# Designing a minibinder against a Francisella SDR family oxidoreductase

Target sequence: MANFGEFYYVINCAGVMYYQCIENRNYQEWMTTINTNVIGFTNLLYSVLPSLIKNKGMLINITSDAARQAFPGLAIYSGSKAFMEYTLRAIRLELIDKDVRIINIQPGNVATPLQNMSTDSEAVKKYASDDSDNFIQPQQIAETIIFAMNQPKNVAINEILIEPQKEPISG

Starting binder: SNIKEFLKFLEDDDDDDDVKFSNETYKNVMKEILKLMDDEPVAFVMFRGGKKYIFAFNKKEIKEVVEELK

Here is the predicted structure of the unmutated complex.
Amino acid sequence: MANFGEFYYVINCAGVMYYQCIENRNYQEWMTTINTNVIGFTNLLYSVLPSLIKNKGMLINITSDAARQAFPGLAIYSGSKAFMEYTLRAIRLELIDKDVRIINIQPGNVATPLQNMSTDSEAVKKYASDDSDNFIQPQQIAETIIFAMNQPKNVAINEILIEPQKEPISG
Amino acid sequence: SNIKEFLKFLEDDDDDDDVKFSNETYKNVMKEILKLMDDEPVAFVMFRGGKKYIFAFNKKEIKEVVEELK
Repeated sequence: MANFGEFYYVINCAGVMYYQCIENRNYQEWMTTINTNVIGFTNLLYSVLPSLIKNKGMLINITSDAARQAFPGLAIYSGSKAFMEYTLRAIRLELIDKDVRIINIQPGNVATPLQNMSTDSEAVKKYASDDSDNFIQPQQIAETIIFAMNQPKNVAINEILIEPQKEPISG
Repeated sequence: SNIKEFLKFLEDDDDDDDVKFSNETYKNVMKEILKLMDDEPVAFVMFRGGKKYIFAFNKKEIKEVVEELK
């Protein structure tokens, strides 16, 4: 039965990504990104935080390597993931005495099917990687999540940067 | 049921998630979560079409989801 009050683990995979040439000013995709990745994330925190504190639980988030390094073609997305990452870093410090662990998984390119998410085909051609055979598989992200969760209570794996070996960020 | 709603959501989900896990991946994750759980529920949060979806499962429900996923 779905019940919002008693969580020990919360796994947040919610988010959207659109490639955009900034000069095309795709306002709808900008707002969708903000409403999902920033506002939706903030509303999630509001909803689950009391339960996590009560149960000394764990919040696992899929952020992005874009939270660490801004990417051309992903300006609003990068900012939205940086918002998530930096907000979570502050919350982690505030909750030390509550025994809450906050885990941020920061993937690079993942082999995820896209259906009409990015409408700017020029931006996709210019900025999206065409090396999809080397992308991270979703199963590898799931294994990373499990590894971070499976630590004794005195150990917190706070951030994991995981990227295709050929596509590292510098930050 | 919460389980039926989740399974239906997985069949229809191609929209908005940064990372979309296959049914096999969810099965593997949930099997590992079962090893870690006592009785506290686990919540999965997903987003589709501008709406947030939260699916919470206790240990019995996780076992049932694992049995239902192909």

All structures and binding changes here are computed predictions, not measurements.

## The binder's first strand and second helix

How does binding shift, if at all, with A43F and V45H? It is predicted to shift downward. Ala43 and Val45, in the binder's first strand, pair their backbones with target Tyr9, Ile11 and Cys13 and rest against target Phe7 and Leu44. The variant cannot be placed reliably; its larger side chains may crowd this pairing.

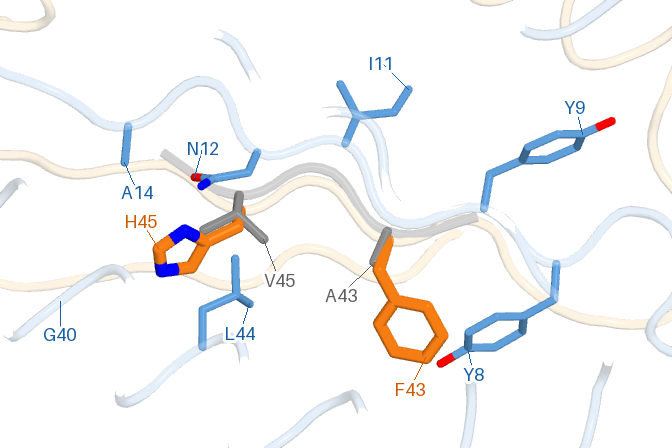
A43F and V45H near target Tyr9, Ile11 and Leu44, with old side chains gray, new ones orange and target residues blue. Each close-up shows one of several predicted models, with close polar atoms joined by dashes; only those that persist from model to model count as bonds in the text.

Is the F44Y and E61F variant worse than the starting design? Yes, it is predicted to be worse, and its placement is uncertain. Binder Phe44 originally touches target Ile11, while Glu61, in the third helix, has no lasting target contact. A hydroxyl may suit that nonpolar contact poorly, but neither replacement is tested alone.

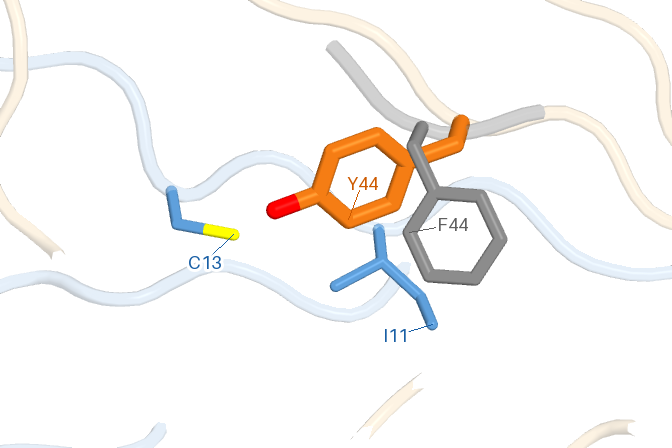
F44Y beside target Ile11 and Cys13.

What would you expect from F21Q and F47E? Expect roughly unchanged binding. In the binder's second helix, position 21 trades packing against target Pro138, Ile141 and Ala142 for a hydrogen bond to the target's Met117 backbone. The strand's Glu47 still touches target Thr36. The binder moves, and new contacts may offset those lost.

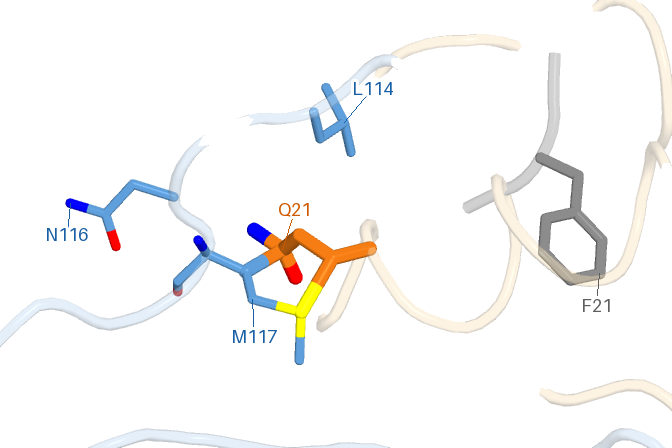
F21Q near target Leu114, Asn116 and Met117, with the old binder overlaid on the new pose.

Does binding shift with F21D, V42L, V45I and F47L? It is predicted to stay about level. Binder Asp21 loses the ring's packing, but the three aliphatic strand replacements retain target Tyr9, Leu44, Ala14 and Thr36 as partners. As the binder repositions, its Asn28 and Val29 reach target Pro138, perhaps compensating.

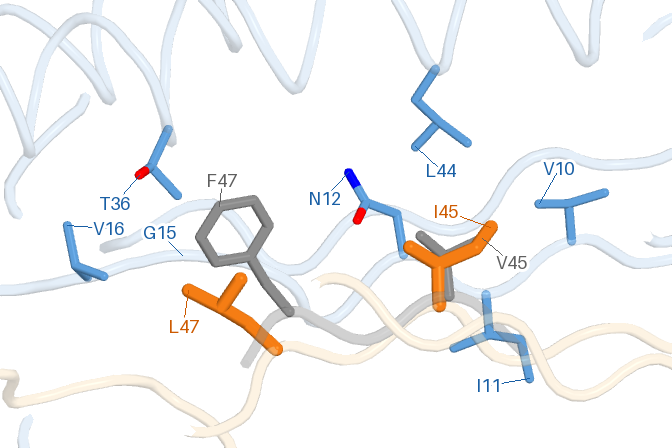
V45I and F47L near target Ile11, Thr36 and Leu44.

Is the F21I, A43V, F44V and E61F variant worse than the starting design, still the best design so far? Yes, predicted binding is worse, with no dependable arrangement. Two rings that touch the target become smaller side chains, while the strand's Ala43 gains a branch. Lost packing or crowding could be responsible.

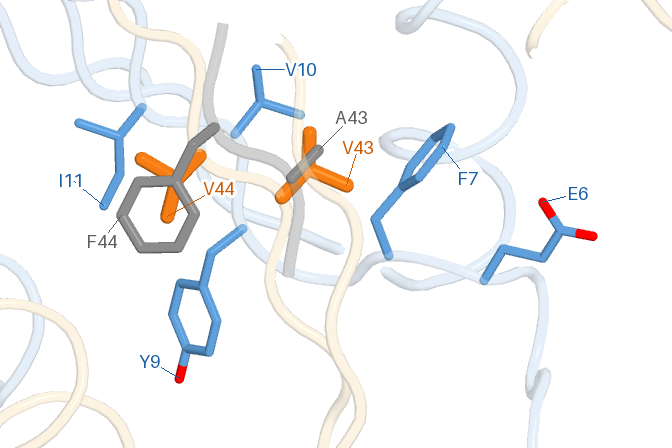
A43V and F44V near target Phe7, Tyr9 and Ile11.

## The strand and its preceding loop

What would you expect from E40R alone? Expect stronger binding, probably. This binder loop position keeps its contact with target Tyr8, and arginine also reaches target Asn55, packing against it and hydrogen bonding to its backbone. A long hydrogen bond donor seems to suit this site better than glutamate. E40R is carried forward.

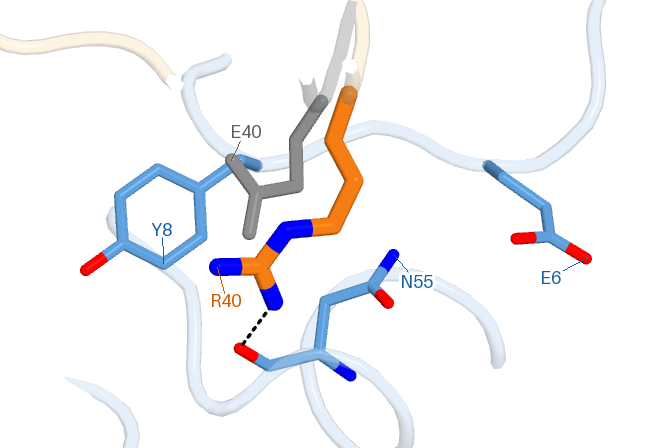
E40R near target Glu6, Tyr8 and Asn55.

Which way, if any, does binding move with D18N and V45I? The prediction moves downward, with no reliable placement. Beforehand, the binder helix's Asp18 only grazes target Gly15 and Thr112, and its strand's Val45 meets target Leu44. Since V45I also appears in an earlier neutral trial, the contacts leave this loss unexplained.

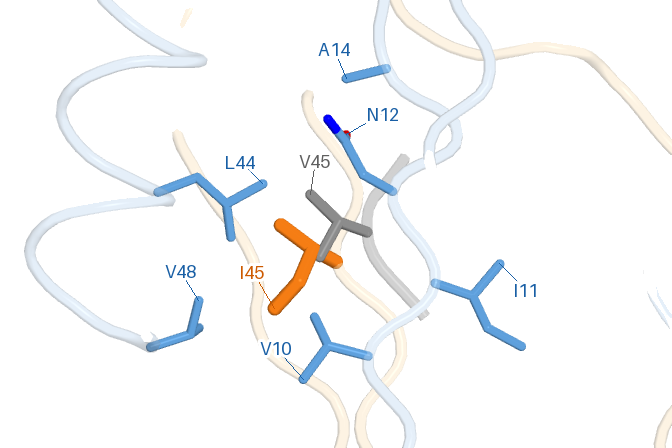
V45I near target Ile11, Asn12 and Leu44.

## The second helix and the neighboring sheet

Is the N28F and V29A variant worse than the best design so far? No, it is predicted to be better. Where binder Asn28 only brushes target Gln139, Phe28 packs against both Pro138 and Gln139, while binder Ala29 eases away from target Ala142. A ring against proline and a smaller neighbor may let the helix settle differently. Both replacements are kept.

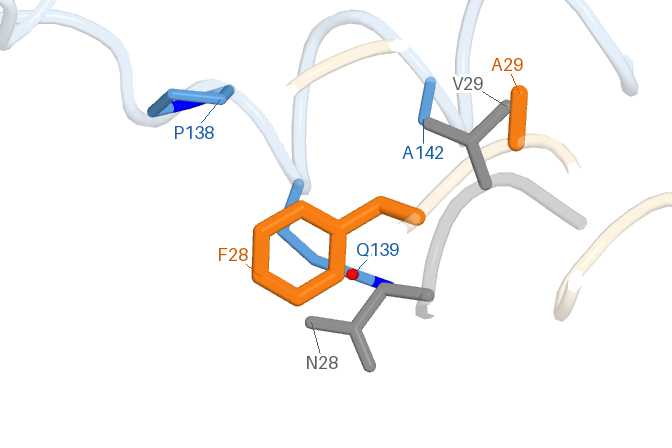
N28F and V29A near target Pro138, Gln139 and Ala142, with the old binder overlaid on the new pose.

What should E24M and V45W do? Expect much weaker binding. The strand's Trp45 reaches target Ser47 and Val48, but the binder shifts, and its helix position 24 leaves target Pro138 for Thr112 and Pro113. The bulky ring may gain local contacts at the expense of the overall fit, though Met24 could also contribute.

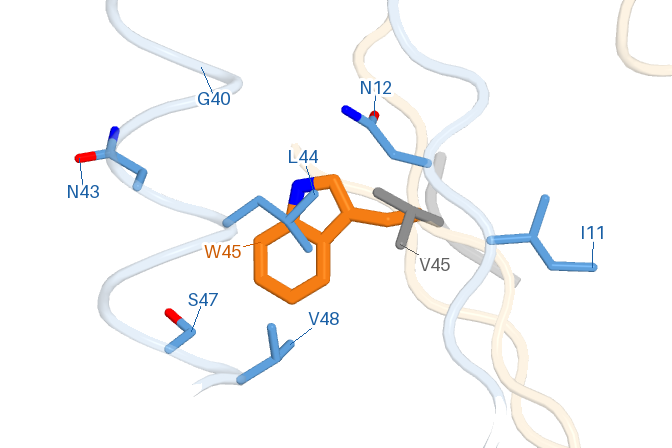
V45W near target Leu44, Ser47 and Val48.

How does binding respond to Y26D, F44Y, I54M and A56S? It is predicted to fall sharply, leaving the placement uncertain. The binder helix's Tyr26 hydrogen bonds to the target backbone at Ile11 and Cys13, probably beyond aspartate's reach. The sheet replacements also alter nonpolar contacts with target Phe7, Ile11 and Leu44, so no single cause is isolated.

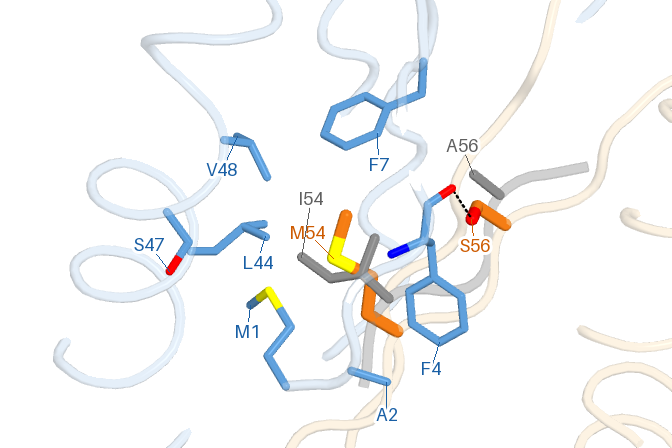
I54M and A56S near target Phe4, Phe7 and Leu44.

Is the E32P variant worse than the best design so far? Yes, it is predicted to be far worse. Proline removes a negative charge near target Glu143, but loses packing against Glu143 and Ile146, and the binder shifts. Lacking a backbone NH, it probably disturbs the second helix.

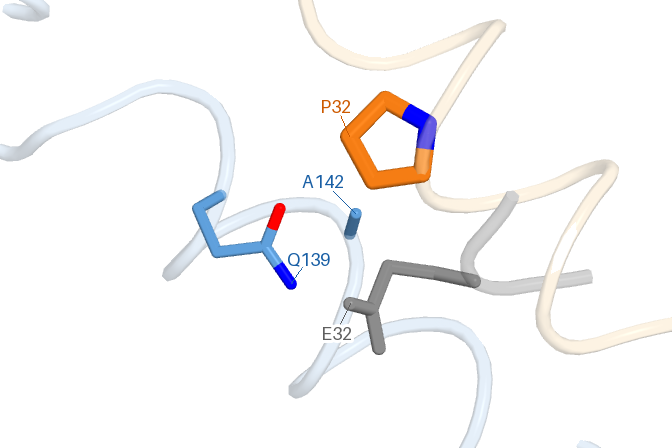
E32P near target Gln139 and Ala142, with the old binder overlaid on the new pose.

What would you expect from D16N and E32L? Expect much stronger binding, probably. Binder Leu32 rests against target Ala142, Glu143 and Ile146, while Asn16, in a binder loop, loosens contact with target Met117. Leucine plausibly relieves charge repulsion while supporting the helix, unlike proline, although this trial does not isolate it. Both replacements are kept.

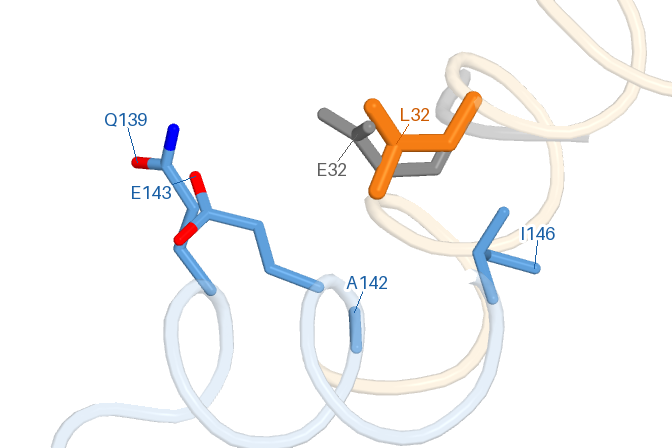
E32L near target Ala142, Glu143 and Ile146.

## Along the helix and back to the strand

How does binding shift with D18E, S22A, L36M and V42T? It is predicted to shift upward, and all four are kept. The longer binder Glu18 hydrogen bonds to target Tyr77 and forms a salt bridge with Lys81. Binder Met36 extends its loop's packing from target Ile146 to Met149 and Asn150. Binder positions 22 and 42 keep their partners, so added reach is a plausible explanation.

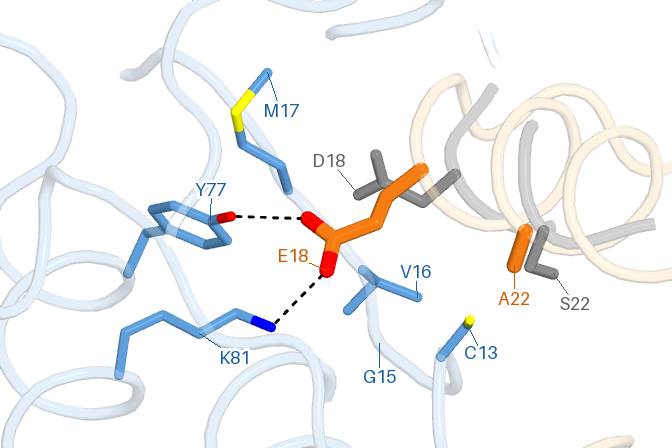
D18E and S22A near target Cys13, Tyr77 and Lys81.

Is the D17P and K20R variant worse than the best design so far? No, it is predicted to be equivalent, and is not adopted. Binder Pro17 keeps target Thr112 but loses a hydrogen bond to Asn116; binder Arg20 only skims the target loop where lysine meets Pro113 and Leu114. Proline is probably easier to accommodate at a helix's start.

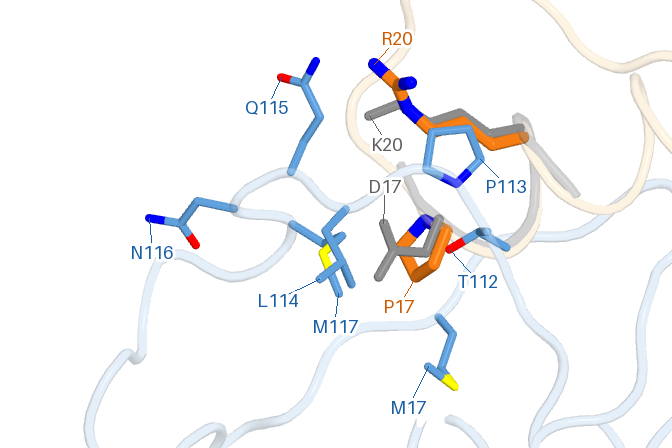
D17P and K20R near target Thr112, Pro113 and Asn116.

What should follow from L32V? Expect weaker binding. Binder Val32 retains target Ile146 but loses Ala142 and Glu143. Valine is shorter than leucine and less favorable in helices, suggesting that being nonpolar is not enough here.

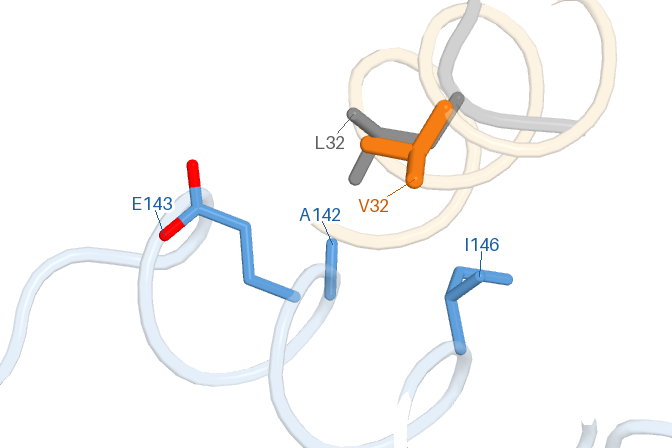
L32V near target Ala142, Glu143 and Ile146.

Does binding move with F21N, F28G, A29G and R40K? It is predicted to drop steeply, with no trustworthy arrangement. The binder loses both rings around target Pro138, including Phe21's spread from target Val110 to Ile141, and the arginine that hydrogen bonds to target Tyr8 and Tyr9. Adjacent glycines may also loosen the helix.

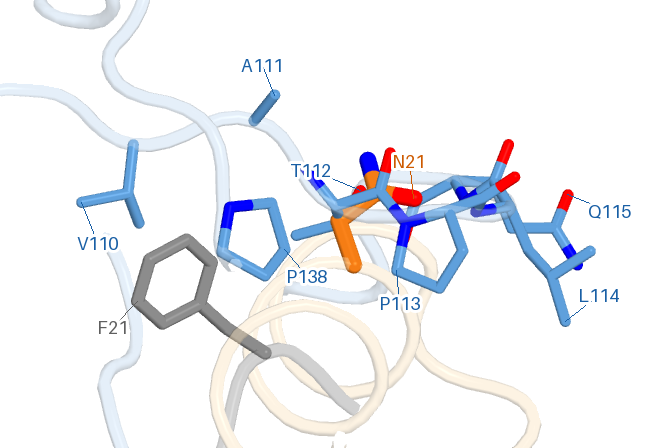
F21N near target Val110, Ala111 and Pro138, with the variant overlaid on the earlier pose.

Is the T42S, A43V, F44M and V45H variant worse than the best design so far? Yes, it is predicted to be much worse. Along the binder strand, Ser42 loses target Ile11, Val43 loses its backbone bond to Ile11 and packing against target Phe7 and Val10, and His45 loses target Leu44. Binder Met44 meets Ile11 more firmly, apparently without compensating.

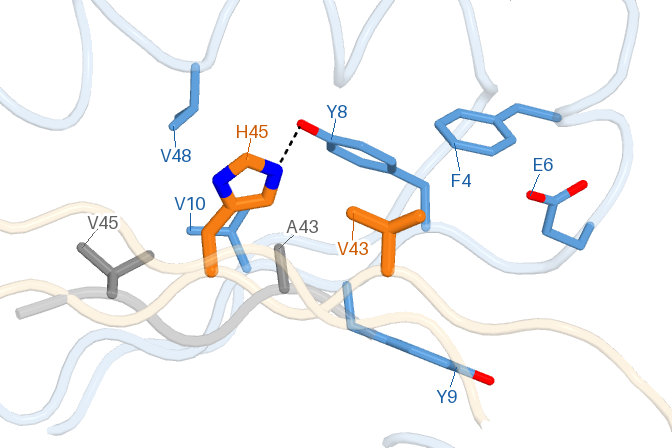
A43V and V45H near target Tyr9, Val10 and Val48, with the old binder overlaid on the new pose.

## The whole interface

The best design overall carries D16N, D18E, S22A, N28F, V29A, E32L, L36M, E40R and V42T. Its interface is confidently modelled, and it is predicted to bind far better than the start.

Its sequence: SNIKEFLKFLEDDDDNDEVKFANETYKFAMKLILKMMDDRPTAFVMFRGGKKYIFAFNKKEIKEVVEELK

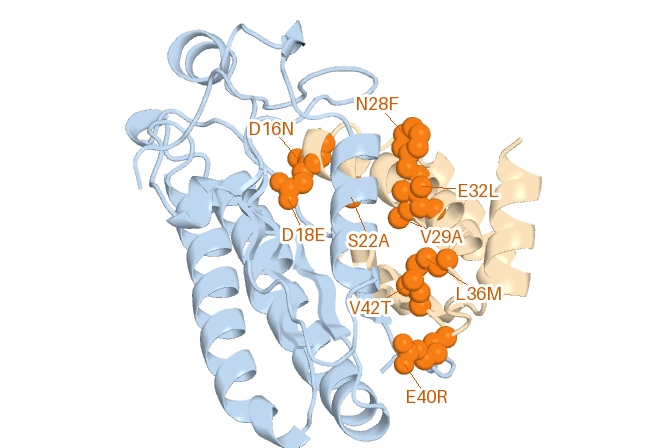
The final complex, with the target pale blue, the binder pale orange and side chains that differ from the start as orange spheres.

The predictions favor a binder strand paired with the target backbone at Tyr9 and Ile11, with alanine at 43, a compact aliphatic residue at 45 and arginine at loop position 40. On the helix, they favor Phe21 and Phe28 around target Pro138, Tyr26 reaching the target backbone, and leucine at 32 beside target Glu143. Binder Glu18 reaches target Lys81, and binder Met36 reaches target Met149. Most of these preferences come from combined replacements; only positions 40 and 32 are tested alone.

The predictions argue against proline or valine at binder position 32 and, less directly, against a negative charge there, larger residues at 43, rings at 45, aspartate at 26 and glycines within the helix.